# Mutating a nanobody against a Crocosphaera watsonii kinase

The target is a serine/threonine protein kinase from Crocosphaera watsonii, possibly a single domain of it: MAHSAEVYIPLNVNHSPFNVGIPINLPMFTHQQIQNLTKIYNLDFSPEQEEKLMDLVGGNPYLLKLALYNISLGKVTLDELLLADTHAVSNIYLDHLQRQLWNLQKQNSGLLDALEKVVFAPKPIELDFVESIRLQSLGLVNFQGNEVVISCSLYQQYFQQYFCSQD

The starting binder is a nanobody, numbered sequentially along its chain: QVQLVESGGGLVQAGGSLRLSCAASGYTYSILGMGWYRQAPGKERELVAGISWSNGTTYYADSVKGRFTISRDNAKNTVYLQMNSLKPEDTAVYYCAALVSIGDDDLYWGQGTQVTVSS

Predicted complex (target, then binder):
Amino acid sequence: MAHSAEVYIPLNVNHSPFNVGIPINLPMFTHQQIQNLTKIYNLDFSPEQEEKLMDLVGGNPYLLKLALYNISLGKVTLDELLLADTHAVSNIYLDHLQRQLWNLQKQNSGLLDALEKVVFAPKPIELDFVESIRLQSLGLVNFQGNEVVISCSLYQQYFQQYFCSQD
Amino acid sequence: QVQLVESGGGLVQAGGSLRLSCAASGYTYSILGMGWYRQAPGKERELVAGISWSNGTTYYADSVKGRFTISRDNAKNTVYLQMNSLKPEDTAVYYCAALVSIGDDDLYWGQGTQVTVSS
């Protein structure tokens, strides 16, 4: 049975997976894996808190680790992150979100246009298969059959706000 | 750098089968997905089937659904296209392609293999 040895995500905000040549083919974390990780950070979340965190970050290992690290240091509380208050999100995710946006803008493939279709779609949509793989490699979408959905509410909120502001 | 070597093309009667293979070598852990394109004379190259490296999700063009199957051998970094119930309109040069995470042009191509389906 094959095991992925490529599972690593940089912690530093100035690193891009594309720039370091790291393939992003990680499966998303399950609820059990989230529980295990919160235990490592010496945090004790209720099942409701874990579910809300899963909705926010979608099991994305990088987004999850960044939240838990900053909570463990006392820089933000989980409740602050879970409120629809963009100030708390900006304190820990803005550099990452801007880097993702920069990566999309840098590629002259229409990838940003493809993401716009996903974030405003009311249900899963089918994109060009290569575009779907590219967005999935950035951690922005998940496959559901041949279709894709935005991978988490953090990305949906940020990119919907971005696209609305371009008008 | 990724190198792709296709094999398995040839001449076959309508209703027959062929199995294409594509072996990837070089910097293969940068591969995000692989697939098969085809190009008939006077036509644009089209994606026929693809497979995502991360989770094995497959894609098939409508014209080949139910007849073609893409698969992967992880140990050999090889993808296969099993082509059943072949029709004369499947006649084309078939190209293996790999989507990689580095470089400006992120699709790498094999040399192509001819598939000819006679009536």
């Amino acid at each position: 049975m094959a095991h992925s040895a490529e599972v690593y995500i940089p912690l530093n905000v100035n690193h891009s997976p594309f720039n370091v040549g790291i393939p992003i083919n990680l499966p998303m974390f399950t609820h059990q894996q989230i529980q295990n990780l919160t235990k490592i950070y010496n945090l004790d979340f209720s099942p409701e808190q874990e579910e809300k965190l899963m909705d926010l970050v979608g099991g994305n290992p990088y987004l999850l680790k960044l939240a838990l690290y900053n909570i463990s240091l006392g820089k933000v509380t989980l409740d602050e992150l879970l409120l629809a208050d963009t100030h708390a999100v900006s304190n820990i995710y803005l550099d990452h979100l801007q880097r993702q946006l920069w990566n999309l803008q840098k590629q002259n493939s229409g990838l940003l246009d493809a993401l716009e279709k996903v974030v405003f779609a009311p249900k899963p949509i089918e994109l060009d298969f290569v575009e779907s793989i590219r967005l999935q490699s950035l951690g922005l979408v998940n496959f559901q059959g041949n279709e894709v959905v935005i991978s988490c509410s953090l990305y949906q909120q940020y990119f919907q706000q971005y696209f609305c502001s371009q008008d | 750098q990724v190198q792709l070597v296709e094999s398995g093309g040839g001449l076959v009667q309508a209703g027959g089968s062929l199995r294409l293979s594509c072996a990837a070598s070089g910097y293969t852990y940068s591969i995000l997905g692989m697939g098969w394109y085809r190009q008939a004379p006077g036509k644009e190259r089209e994606l026929v089937a693809g497979i995502s490296w991360s989770n094995g999700t497959t894609y098939y063009a409508d014209s080949v659904k139910g007849r073609f199957t893409i698969s992967r051998d992880n140990a050999k970094n090889t993808v296969y296209l099993q082509m059943n119930s072949l029709k004369p309109e499947d006649t084309a040069v078939y190209y293996c392609a790999a989507l990689v995470s580095i470089g400006d042009d992120d699709l790498y191509w094999g040399q192509g293999t001819q598939v000819t389906v006679s009536s």

All structures and outcomes here are computed, with each effect judged by how a model scores the predicted interface, and none is confirmed by experiment.

1. In the binder's CDR2, S52 grazes the target's F129, I133, Q136 and F143, while T57 rests against F143. What happens with S52->L and T57->M?

This design is far inferior to the start by the score, and the model cannot place it with confidence. Both side chains grow, so crowding is plausible, though either mutation could be responsible.

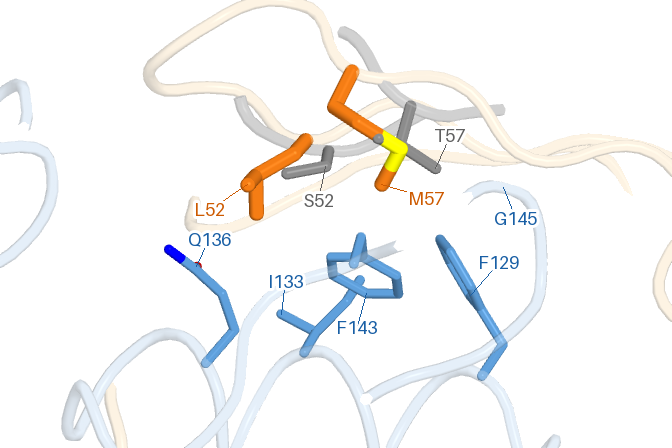
S52->L and T57->M near target F129, I133, Q136 and F143, with old side chains in gray, new ones in orange and target residues in blue. Only one of the repeated predictions is pictured each time, with dashes for its possible hydrogen bonds; only those that persist from model to model count as bonds in the text.

2. Binder N55, also in CDR2, only brushes the target's F143. How does N55->S fare together with S52->Y, which puts a ring at the serine beside F129 and I133?

The pair comes out far behind the start in the prediction. No reliable pose emerges. Tyrosine may need more room than position 52 offers, but its effect cannot be separated from that of N55->S.

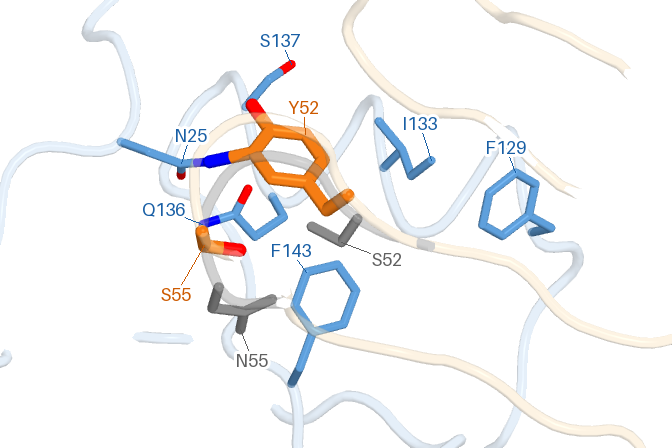
S52->Y and N55->S, with target N25, F129, I133, Q136 and F143.

3. Binder S54 lies against the target's N25 and hydrogen-bonds to Q136. What follows from S54->P, combined with S52->W at the lightly touching serine nearby?

By the model, this design is much less likely to bind than the start, and its placement is uncertain. Proline removes a hydroxyl and constrains the loop. Still, every design with a larger residue at 52 has lost its pose, suggesting a tight space there.

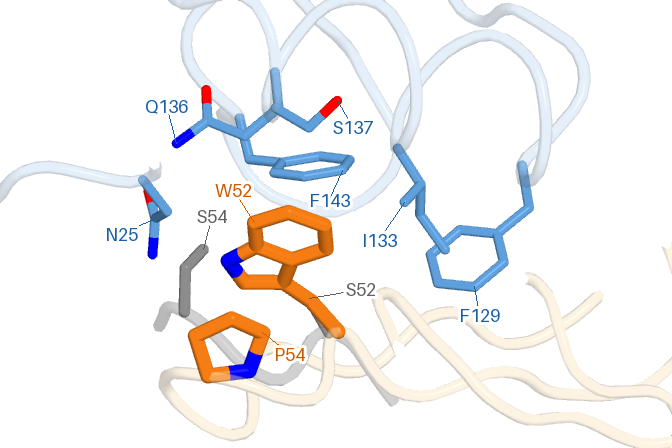
S52->W and S54->P, with target N25, F129, Q136 and F143.

4. In CDR3, binder L99 packs against the target's helical residues V130, I133 and R134. What does L99->Y do alongside N55->S, at the asparagine that skims F143?

The modelled interface deteriorates relative to the start. Y99 meets F129 and V130 but gives up leucine's packing on I133 and R134, while S55 just grazes Q136 and F143. A flat ring may fit this patch less well than a branched side chain.

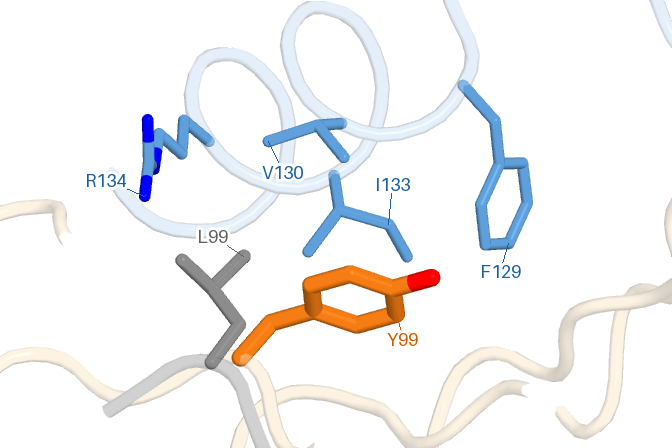
L99->Y, with target F129, V130, I133 and R134.

5. What if L99->N alone replaces that leucine against the target's V130, I133 and R134?

The design falls far behind the start in the prediction, with no dependable pose. Asparagine is close to leucine in size, so the likely trouble is polarity: an amide is costly to bury against valine and isoleucine.

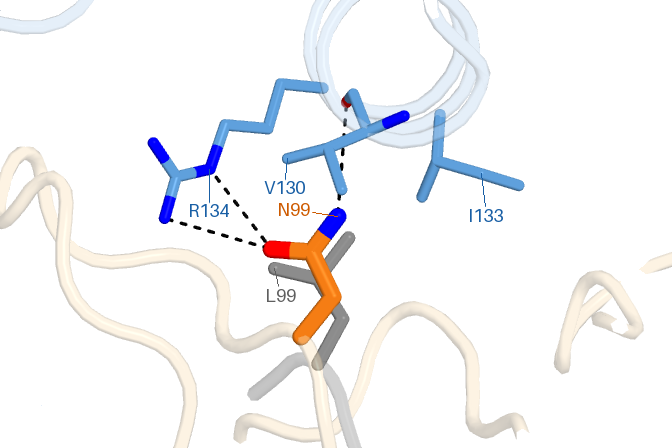
L99->N, with target V130, I133 and R134.

6. Binder D106 forms a salt bridge with the target's R134, which L99 also touches. How does L99->Y fare with D106->G?

This design is inferior to the start by the score. The pose moves, and Y99 packs on V130 and R134 and hydrogen-bonds to the arginine, while G106 keeps no steady contact. Losing the salt bridge may matter, as may tyrosine again missing I133.

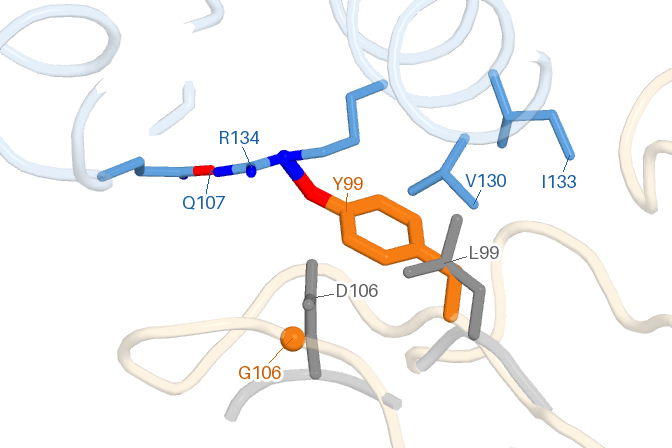
L99->Y and D106->G, with target V130, I133 and R134.

7. The ring of binder Y59, in CDR2, lies against the target's F129. What is the effect of Y59->N?

The model rates the design less likely to bind than the start, which remains the current lead. N59 still touches F129 and adds a hydrogen bond to N146, but the pose shifts and binder S54 loses its bond to Q136. A small amide probably supports F129 less well than a ring does.

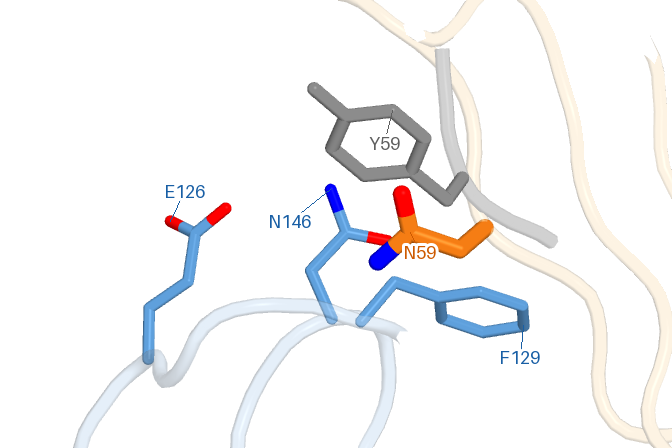
Y59->N, with target E126, F129 and N146.

8. Binder G50 lightly touches the target's F129, and S54 contacts N25 and Q136. What comes of G50->Y with S54->Q?

The prediction puts this design far behind the current lead and finds no trustworthy pose. A tyrosine where there was no side chain could collide with F129, although the glutamine may contribute too.

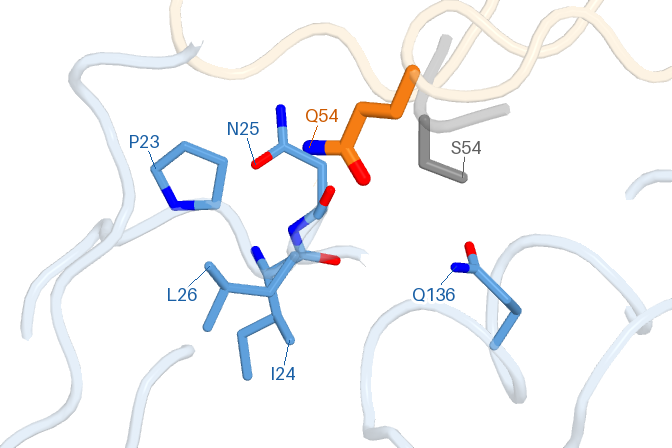
S54->Q, with the variant laid onto the earlier design's pose, near target N25, L26 and Q136.

9. Binder N55 has only its faint contact with the target's F143, and G103 in CDR3 has no steady partner. What do N55->D and G103->D bring?

The modelled interface improves, and this design becomes the current lead. In a shifted pose, D55 hydrogen-bonds to Q136, the backbone of D103 bonds to R134, and binder Y59 gains a bond to E126. The added polar contacts plausibly help, though the credit cannot be divided between the mutations here.

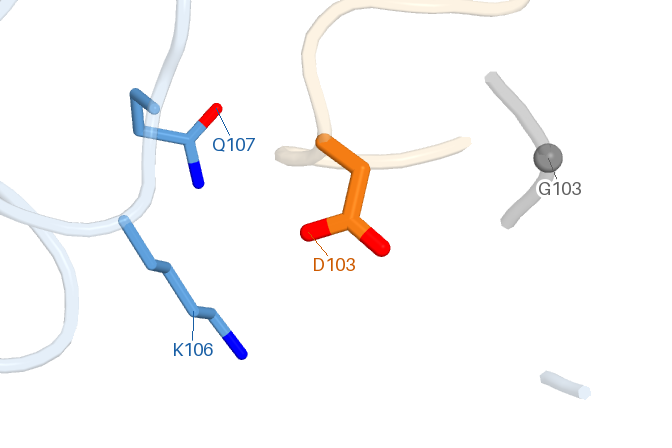
G103->D, with the old binder laid onto the new pose, near target K106 and Q107.

10. In the current lead, binder D104 packs against the target's N108 and hydrogen-bonds to its backbone. Where does D104->T leave the design?

It is superior by the score and takes over as the current lead. T104 merely brushes R134, so its contacts do not explain the gain. Removing a charge from a run of aspartates may let CDR3 settle differently.

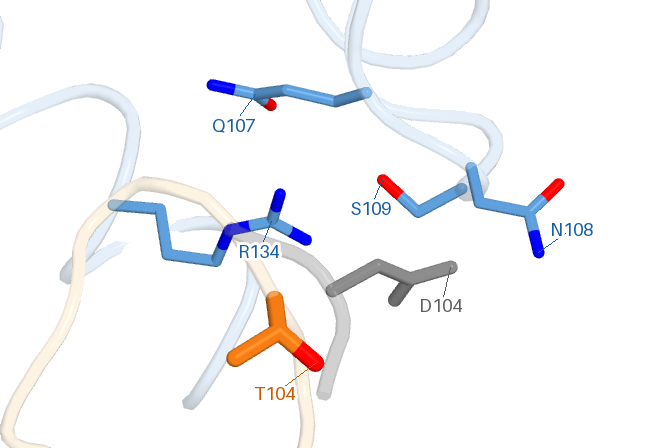
D104->T, with target Q107, N108 and R134.

11. Binder D103 now forms a salt bridge with the target's K106. What happens when D103->G restores the original glycine?

The design comes out behind the current lead in the prediction. G103 has no steady contact, the pose shifts, and neighbouring binder I102 loses its backbone bond to R134 and its packing on S137 and L138. This lone change suggests that the aspartate, which is retained, helps position the loop.

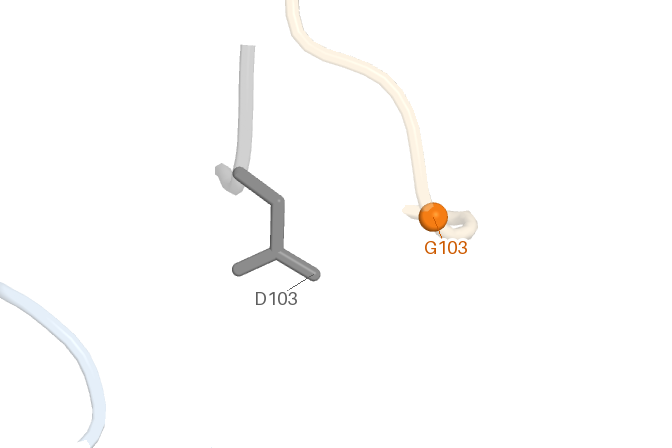
D103->G, with the old binder laid onto the new pose and no target residue close enough to draw.

12. Binder T57 rests on the target's F143, while Y59 hydrogen-bonds to E126 and packs on F129 and N146. How do T57->N and Y59->W compare?

By the model, the design is more likely to bind than the current lead, and replaces it. N57 stays on F143 and adds a bond to the backbone of G145. W59 keeps tyrosine's partners, though binder I102 leaves S137. The added bond, the broader ring or both could account for the gain.

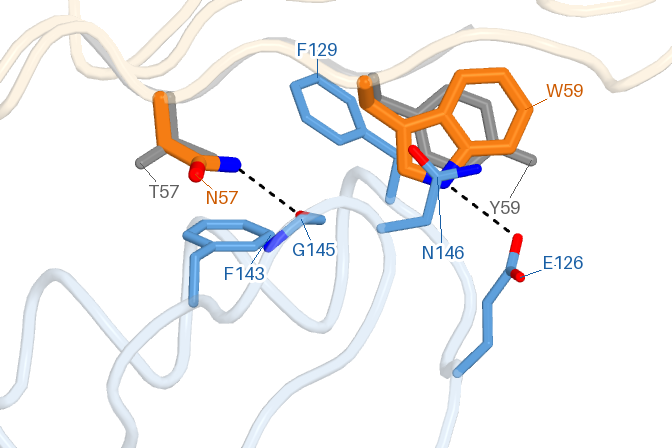
Y59->W and T57->N, with target E126, F129, F143, G145 and N146.

13. With binder W59 bonded to the target's E126 and lying against F129 and N146, what does W59->D do?

The modelled interface deteriorates sharply from the current lead. D59 keeps only the F129 contact, and binder S54 loses its bond to Q136, although I102 returns to S137. Aspartate probably suffers both from lacking a ring and from bringing negative charge near E126.

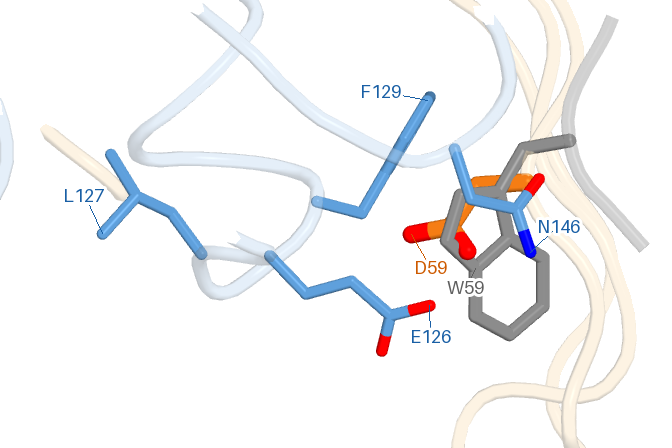
W59->D, with target E126, F129 and N146.

14. Binder S54 still touches the target's N25 and bonds to Q136. What results from S54->K?

The score is essentially level, and the current lead stays. The pose shifts, and K54 packs on N25 and Q136 without the hydrogen bond. Packing may make up for that bond, which suggests that length at 54 was not by itself the problem in design 8.

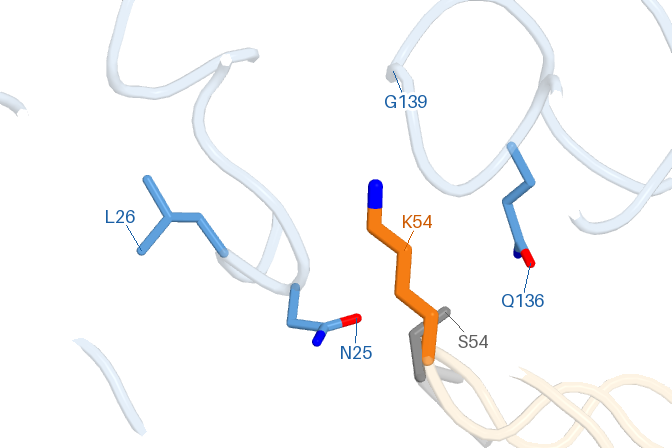
S54->K, with target N25, L26 and Q136.

15. Binder N57 packs on the target's F143 and bonds to the G145 backbone, while T104 skims R134. What about N57->L with T104->S?

This design is inferior to the current lead by the score. L57 packs on F143, G145 and N146, and the S104 backbone bonds to R134. As the pose shifts, binder L32 reaches I133, and W59 gains packing on S132 and a bond to the L127 backbone. However, binder S52, S54 and D55 all lose their bonds to Q136. These losses, with that of the G145 bond, probably outweigh the gains, though neither mutation is tested alone.

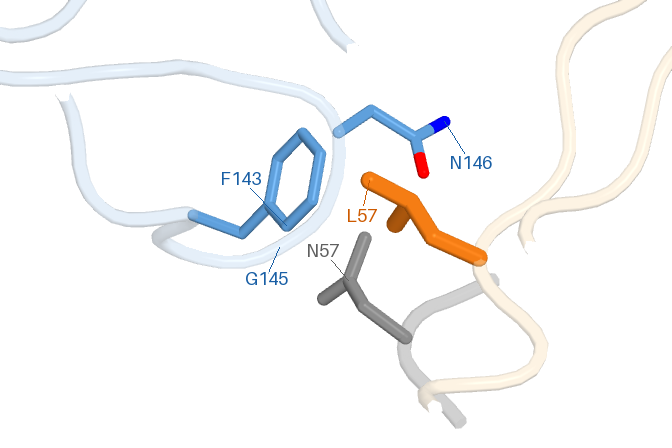
N57->L, with target F143, G145 and N146.

The best overall is design 12, which carries N55->D, T57->N, Y59->W, G103->D and D104->T. It comes out far ahead of the start in the prediction, with a confidently modelled interface: QVQLVESGGGLVQAGGSLRLSCAASGYTYSILGMGWYRQAPGKERELVAGISWSDGNTWYADSVKGRFTISRDNAKNTVYLQMNSLKPEDTAVYYCAALVSIDTDDLYWGQGTQVTVSS

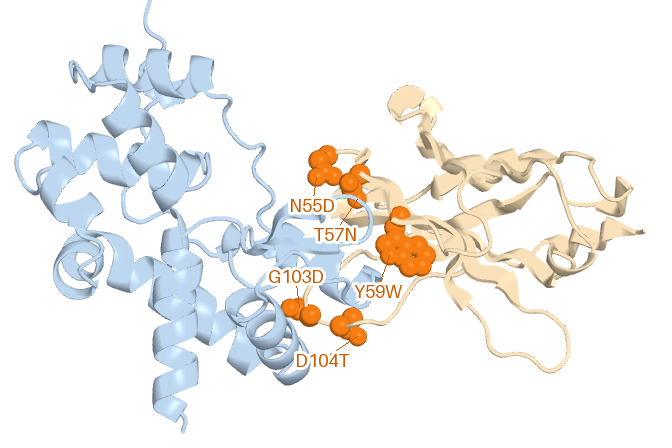
The whole final complex, with the target in pale blue, the binder in pale orange and the side chains that differ from the start as orange spheres.

Against this target, the predictions favor hydrophobic packing along the helix from F129 to L138, bordered by polar contacts. On the binder, that means leucine at 99 against the target's V130, I133 and R134, and an aromatic residue at 59 that covers F129 and donates a hydrogen bond to E126. Binder L47, L107, L32 and I102 extend the packing to F129, V130, S137 and L138, respectively.

In CDR2, the favored design has S52, S54 and D55 bonding to the target's Q136, with lysine tolerated at 54, and N57 reaching the G145 backbone. In CDR3, the predictions prefer aspartate to glycine at 103, where it finally bonds to the target's Q107, and threonine to aspartate at 104. Binder D105 pairs with R134, though it also sits near the like-charged E131.

They argue against asparagine at binder position 99 and asparagine or aspartate at 59. Bulk at 50 or 52 and tyrosine at 99 also look unfavorable, although these appear only alongside other mutations.